Mutating a minibinder against a Haemophilus haemolyticus surface lipoprotein

The starting design was a 67-residue minibinder that laid one strand along a strand of its target, a Slam-dependent surface lipoprotein from Haemophilus haemolyticus, and rested a helix beside it. All structures and binding effects described here were predicted, not measured.

Target sequence: MYIDGTKIPLSSPSIKSNEWLNIRSGTGKVSIDGIETSRDLKVCCGKYTDTRIGTVLSKNKNEDTYFFYNGNLTRNMPVGGTVNYNTGDSILSSYHDELGDTDEAVGTSQFSADFVNKKLTGFLSVNNTKLDIKADISGNTFSGTAQSNAFKSQGIAEGKFYGENAKELGGLVKANDNSWGGAFAAKK

Starting binder: MKLEEFKEFLEENFPDMVVFVLRRDGSPIPINAEELVEFLRSEGVEEVEDPLRAFFFALGELARRRR

A model of the two together, with the target as the first chain:
């Protein structure tokens, strides 16, 4: 691929691995407007048959960090009962020290969905930080809050259910002041 | 691969993306495969060699322009 006259080398690991795929800028820089970018791509991962999440993290504080979530949207939602999503992954990024000595870290997630009362509760666990999520379920989507005593700013959470009978979910969190954010995925 | 093949790759692996830019005020935005392909086409790209790198480049540029 040529962007601004620079050929981008072809070499990408499989996104079907059960591990986070990490493509570091140091092995395949992208030139934008003649300026090389030091961005890393992280994508998770083959354990989710219907969900993908990720980030484009900038090493330059003046460049943006992006989070994304997507997947094969659940068409037939459960009409009742409680479902636990005990296997989950997360990534958080923050401009502050809430993640320890790093600006970003991967972690885990857990959720419980009450399809009778249309409530989703859960948390992300990243290093020593726990981020609590409380959301309302509407159709195959959810929206709500993300909160931790580690962060000054409260945030939002949003996402969707993926796969047959809502077997997976994925979404994002963002601080109301844009000082932190992240993505998460979970499965039954 | 040609851009039509790249569109199929995106639809299979990254359907119906929602993106958030961690920086300033801004809502998460939906981005689909057609938008990524049309961005690359508007930049004069007719083929991609590395679909994952093309994906993250186009996603980043579209998200930046829409914030």
């Amino acid at each position: 691929m040529y962007i601004d006259g620079t050929k981008i080398p072809l070499s990408s690991p499989s996104i079907k691995s059960n591990e986070w795929l990490n493509i570091r800028s140091g092995t395949g820089k992208v030139s934008i407007d003649g300026i090389e970018t030091s961005r890393d791509l992280k994508v998770c991962c083959g354990k989710y048959t219907d969900t993908r999440i990720g980030t484009v993290l900038s090493k330059n504080k003046n460049e943006d960090t992006y989070f994304f979530y997507n997947g094969n949207l659940t068409r037939n939602m459960p009409v009742g009962g409680t479902v636990n999503y005990n296997t989950g992954d997360s990534i958080l990024s923050s401009y502050h020290d809430e993640l320890g000595d790093t600006d970003e870290a991967v972690g885990t997630s857990q959720f419980s969905a009450d399809f009778v009362n249309k409530k989703l509760t859960g948390f992300l666990s990243v290093n020593n930080t726990k981020l609590d999520i409380k959301a309302d379920i509407s159709g195959n989507t959810f929206s709500g809050t993300a909160q931790s005593n580690a962060f000054k700013s409260q945030g939002i959470a949003e996402g969707k259910f993926y796969g047959e009978n809502a077997k997976e979910l994925g979404g994002l969190v963002k601080a109301n002041d844009n000082s932190w954010g992240g993505a998460f995925a979970a499965k039954k | 691969m040609k851009l039509e093949e790249f569109k199929e790759f995106l639809e299979e692996n990254f359907p119906d993306m929602v993106v958030f830019v961690l920086r300033r005020d801004g809502s998460p935005i939906p981005i689909n495969a057609e938008e990524l392909v049309e961005f690359l086409r508007s930049e004069g790209v007719e083929e991609v060699e590395d679909p994952l790198r093309a994906f993250f480049f186009a996603l980043g540029e579209l998200a930046r322009r829409r914030r």

Binder V18, F20 and L22 formed backbone hydrogen bonds with target Y69, F67 and T65, respectively. Binder F14, in the preceding loop, and F55, F56 and L59, in the third helix, covered a largely hydrophobic target patch that included L41, V56 and F68. Each step mutated the best design so far and was compared with it.

The first step, P15S+R53Q+F55Y, likely diminished binding, according to the model. Binder P15 had lain against target G71, and helix residues R53 and F55 against target I8 and F68. The variant could not be placed reliably, so its contacts were unknown and no single mutation could be blamed.

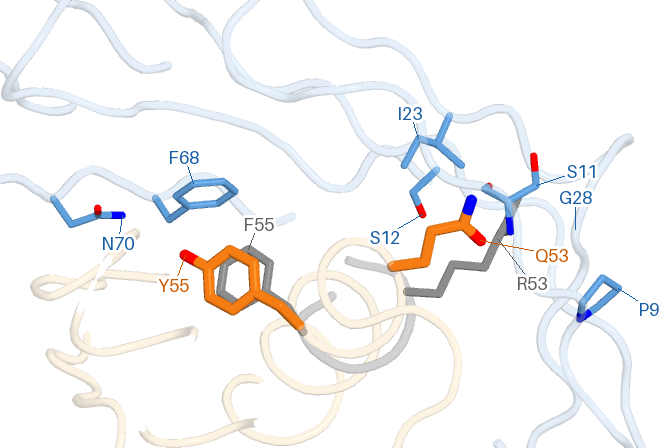
R53Q and F55Y laid onto the earlier pose near target I23, F68 and N70, with old side chains gray, new ones orange and target residues blue. These views use one predicted model apiece and draw its polar contacts as dashes; only those that persist from model to model count as bonds in the text.

Carrying M17T, the binder improved in predicted binding. Methionine on the binder strand had only rested against target N70, whereas threonine hydrogen-bonded to it and also reached target F68. With both a hydroxyl and a methyl group, threonine plausibly suited this boundary between polar and nonpolar surface. M17T was carried forward.

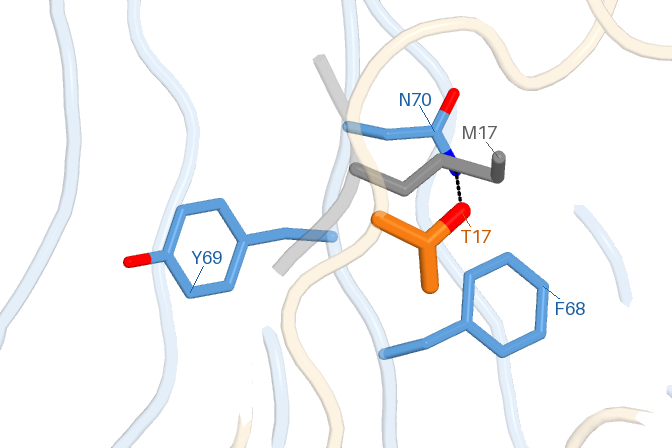
M17T with target F68, Y69 and N70.

When F20D was applied, computed binding stayed about flat. The binder strand kept its backbone bond to target F67, while aspartate gave up contact with target L172 and formed a salt bridge with target K174. The charge pair may have offset the lost hydrophobic contact. F20 was retained.

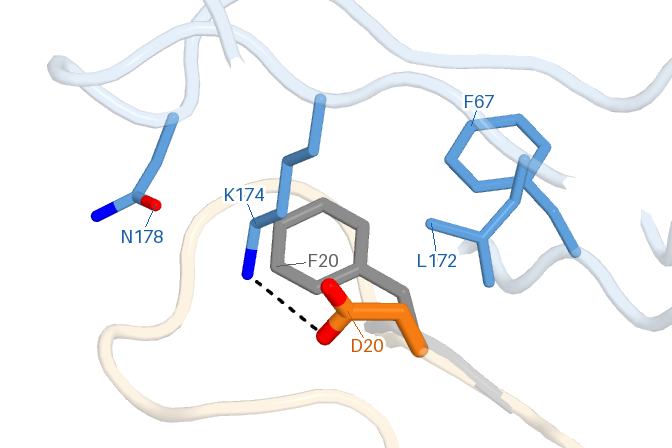
F20D with target F67, L172 and K174.

The model indicated that G60A likely weakened binding. Glycine in the binder's third helix had only grazed target Y66. Alanine pressed against that ring, and the backbone hydrogen bond from binder F56 to it disappeared. Even a methyl group may have crowded this close approach.

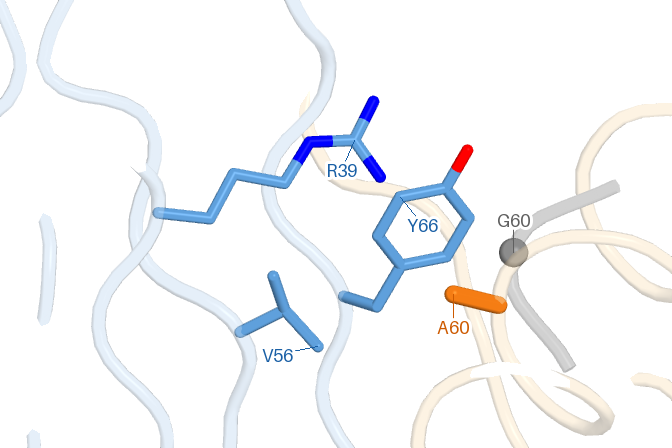
G60A with target R39, V56 and Y66.

With D50K, the binder was severely impaired in predicted binding. Neither side chain, in the loop before the third helix, held a steady target contact, so direct contacts did not explain the drop. Aspartate often stabilizes the start of a helix, and losing that role was one possible cause.

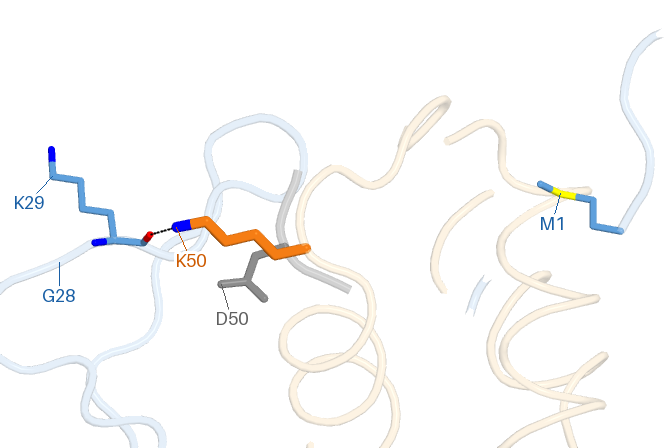
D50K with target M1, G28 and K29.

Once F56L was introduced, modelled binding went down. In the binder helix, phenylalanine had touched target L41, V56 and F68, with its backbone bonded to target Y66. Leucine kept L41 and V56 and reached target R39, but lost F68 and the bond. It was probably too small to span the patch.

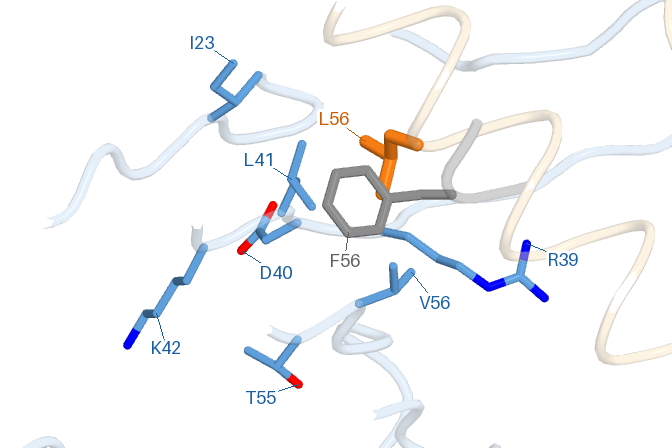
F56L with target R39, L41 and V56.

By the model's account, F9L+V18P+D50T likely diminished binding greatly. Binder positions 9 and 50 had no steady target contact before or after. Proline at 18 lost the strand's backbone bond to target Y69, and the binder shifted. Proline lacks the amide hydrogen used in strand pairing, making it a plausible culprit, although it was not tried alone.

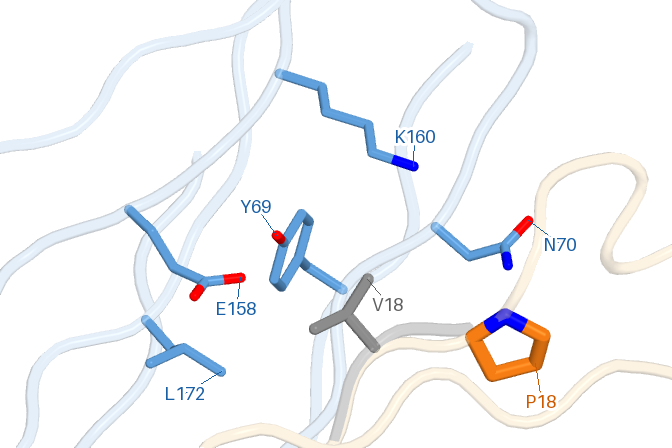
V18P with target Y69, N70 and L172.

Bearing E8I, the binder was essentially unchanged in predicted binding. Neither glutamate nor isoleucine at this first-helix position engaged the target steadily, so the added hydrophobic surface apparently found no partner. The mutation was not kept.

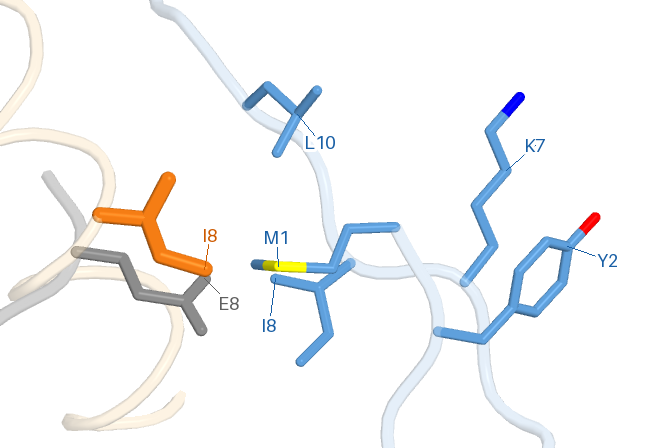
E8I with target K7, I8 and L10.

When R24K+P28I+E43P was applied, computed binding fell. In the loop after the binder strand, lysine at 24 still touched target D64 but lost arginine's salt bridge. Isoleucine at 28 met target E158, L172 and K174, as proline had. Position 43 made no steady target contact, though proline could have disturbed the binder's second helix. These effects could not be separated.

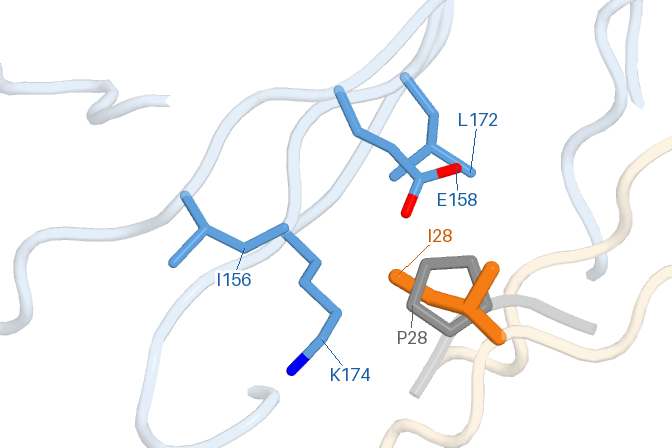
P28I with target E158, L172 and K174.

The model suggested that F55L likely weakened binding sharply. Phenylalanine in the binder helix had rested against target F68, whereas leucine found no steady partner. The binder shifted, losing the contact of its T17 with target F68 and the backbone bond of its V18 to target Y69. The ring thus appeared to help seat the strand too.

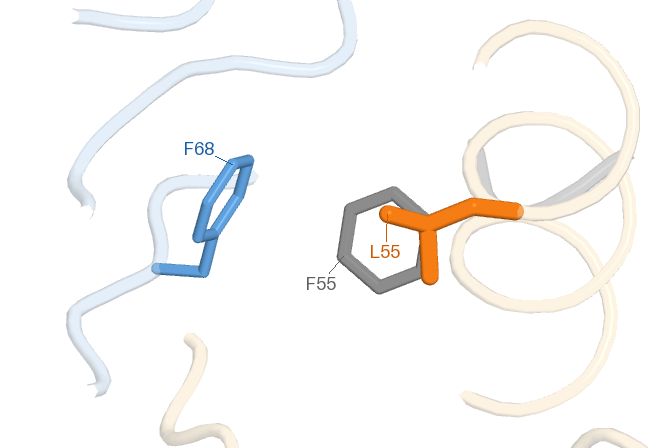
F55L with target F68.

Carrying T17I, the binder was impaired in predicted binding. Isoleucine on the strand still touched target N70 but lost the hydrogen bond to it and the contact with target F68. It branches like threonine yet behaved like methionine, suggesting that threonine's hydroxyl or smaller size was what mattered.

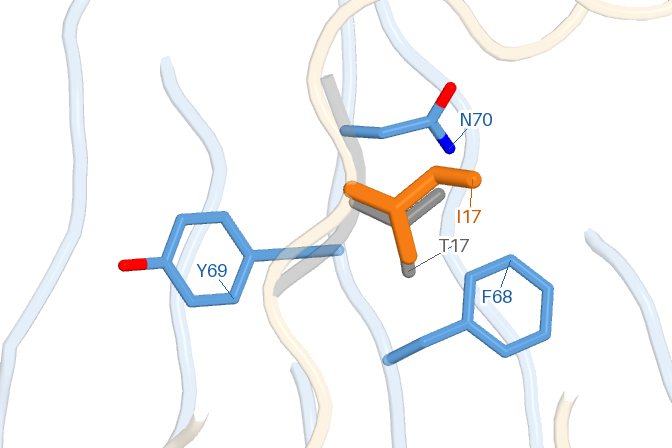
T17I with target F68, Y69 and N70.

With F20I in place, modelled binding stayed roughly level. Isoleucine preserved the strand's backbone bond to target F67 and the contacts with target L172 and K174, and added packing against F67. As with aspartate, an aromatic ring seemed unnecessary here. F20 again stayed.

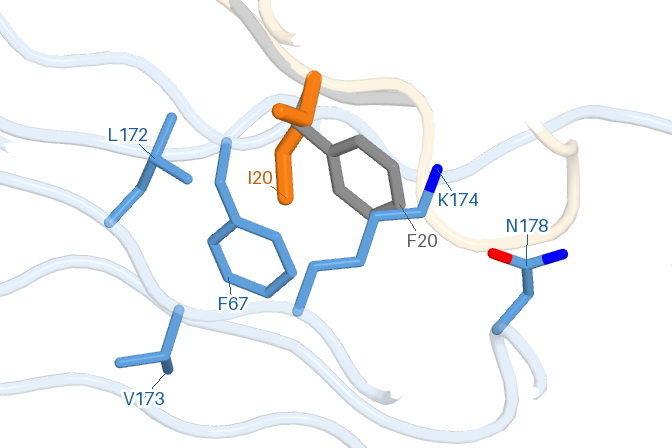
F20I with target F67, L172 and K174.

According to the model, V21D+L22M+F57L likely enhanced binding. At the end of the binder strand, aspartate kept valine's contacts with target D64 and Y66 and hydrogen-bonded to the backbone of target T65, despite lying near the like-charged D64. Methionine at 22 kept leucine's contacts and extended to target S93, Y95 and G181, perhaps because its flexible chain reached farther. The backbone at both positions bonded to target K174. In the helix, leucine at 57 kept target V30 but lost target I32. No mutation could be credited alone, and all three were carried forward.

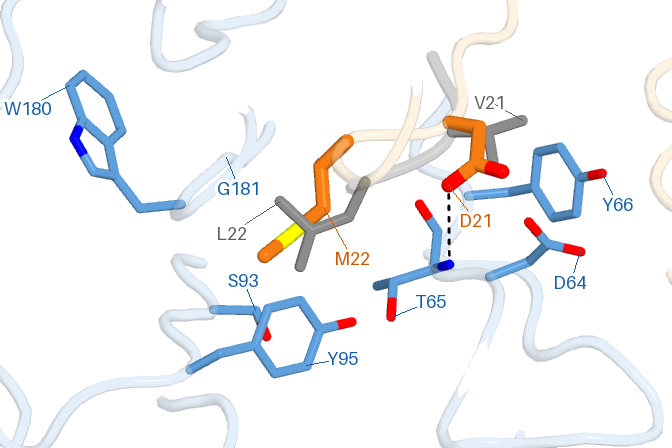
V21D and L22M with target D64, T65, Y95 and W180.

With F20H+F39L+R64Y, the binder declined in predicted binding. Histidine on the strand kept the backbone bond to target F67 but no longer packed against it. Binder position 39 only brushed target I32 before and after, and tyrosine at 64, like arginine, merely skimmed the region around target D64 and Y66. Binder D21 lost its bonds to target T65 and K174. Since position 20 had tolerated other changes, histidine was not clearly responsible.

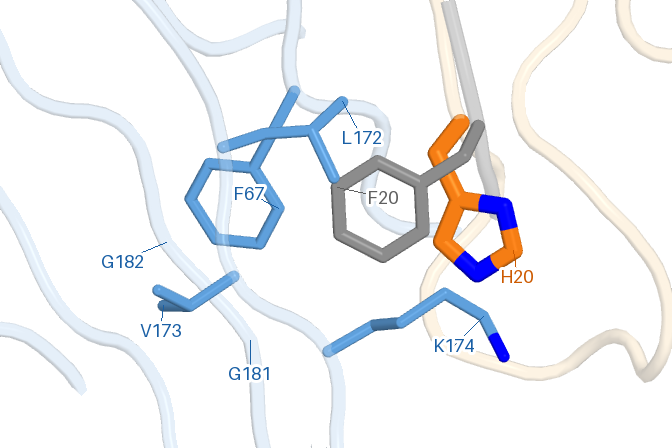
F20H with target F67, L172 and K174.

When F14L+M22H+L40Y was applied, computed binding dropped steeply. Binder F14 had nestled among target I15, V43, R52, F68 and N70, and leucine held none of them steadily. Histidine at 22 lost the backbone bonds to target T65 and K174 and the reach to target S93 and Y95. Binder position 40 stayed out of steady contact. The binder shifted, possibly because both ends of its strand had loosened.

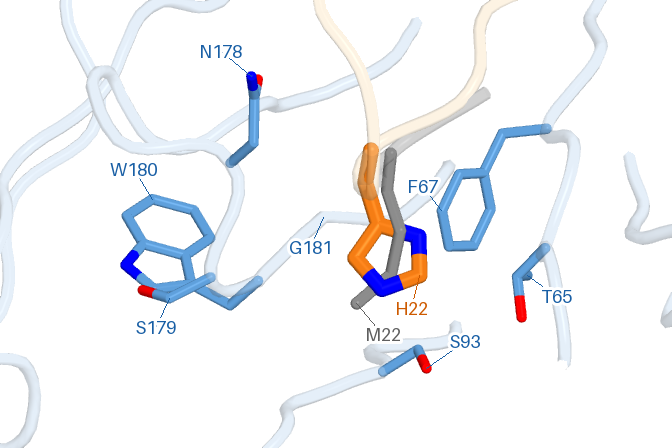
M22H with target T65, F67, S93 and W180.

The model indicated that F14N likely diminished binding greatly. Asparagine in this binder loop only grazed target R52 and N70, abandoning target I15, V43 and F68. This mutation came alone, and together with leucine's lost contacts it suggested that the site needed a large ring to fill it.

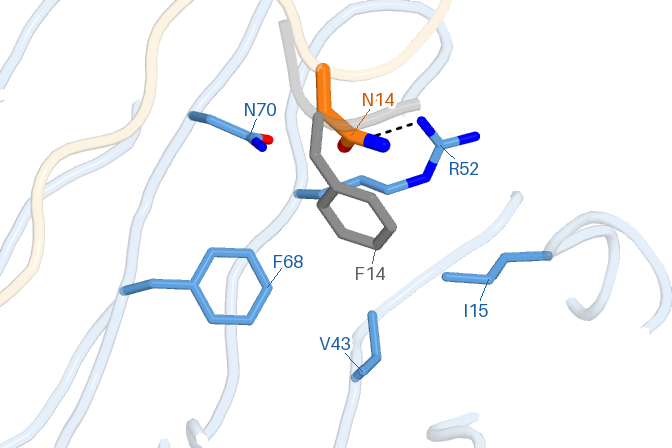
F14N with target I15, V43, R52, F68 and N70.

Carrying E5F, the binder was about unchanged in predicted binding. Neither side chain at this first-helix position touched the target steadily. As at position 8, extra hydrophobic surface apparently added little, and the mutation was left behind.

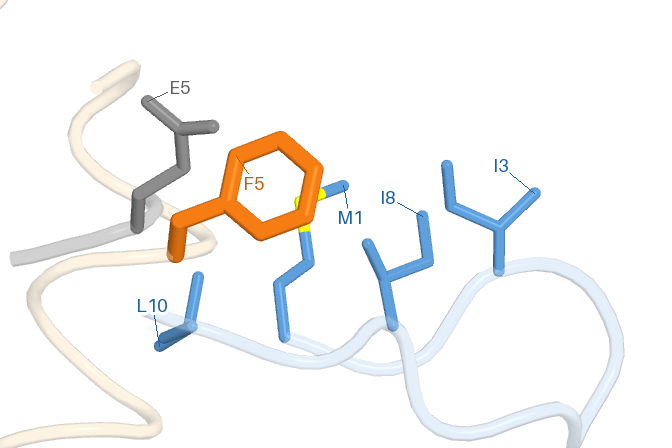
E5F with target M1, I3, I8 and L10.

The best design overall was M17T+V21D+L22M+F57L. Its predicted binding was far better than that of the starting design, and its interface was modelled with confidence.

Final binder: MKLEEFKEFLEENFPDTVVFDMRRDGSPIPINAEELVEFLRSEGVEEVEDPLRAFFLALGELARRRR

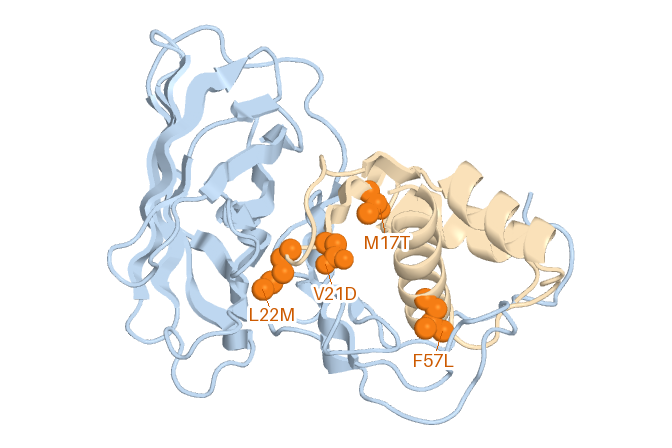
The whole final complex, with the target pale blue, the binder pale orange and the side chains that differ from the start as orange spheres.

The predictions favored a binder strand paired with target T65 to Y69, flanked by phenylalanines at binder positions 14, 55 and 56 around target F68. They preferred threonine at binder position 17, where it could both touch target F68 and hydrogen-bond to target N70. Binder D21, M22 and L57 were favored as a set, with methionine reaching toward target Y95 and W180. Binder position 20 accepted aromatic, aliphatic or acidic side chains beside target K174.

The predictions argued against shrinking those three phenylalanines, enlarging binder G60 beside target Y66, or putting lysine at binder position 50. Proline in the paired strand was also suspect, though seen only in combination. Hydrophobic side chains at binder positions 5 and 8, outside the interface, brought no predicted gain.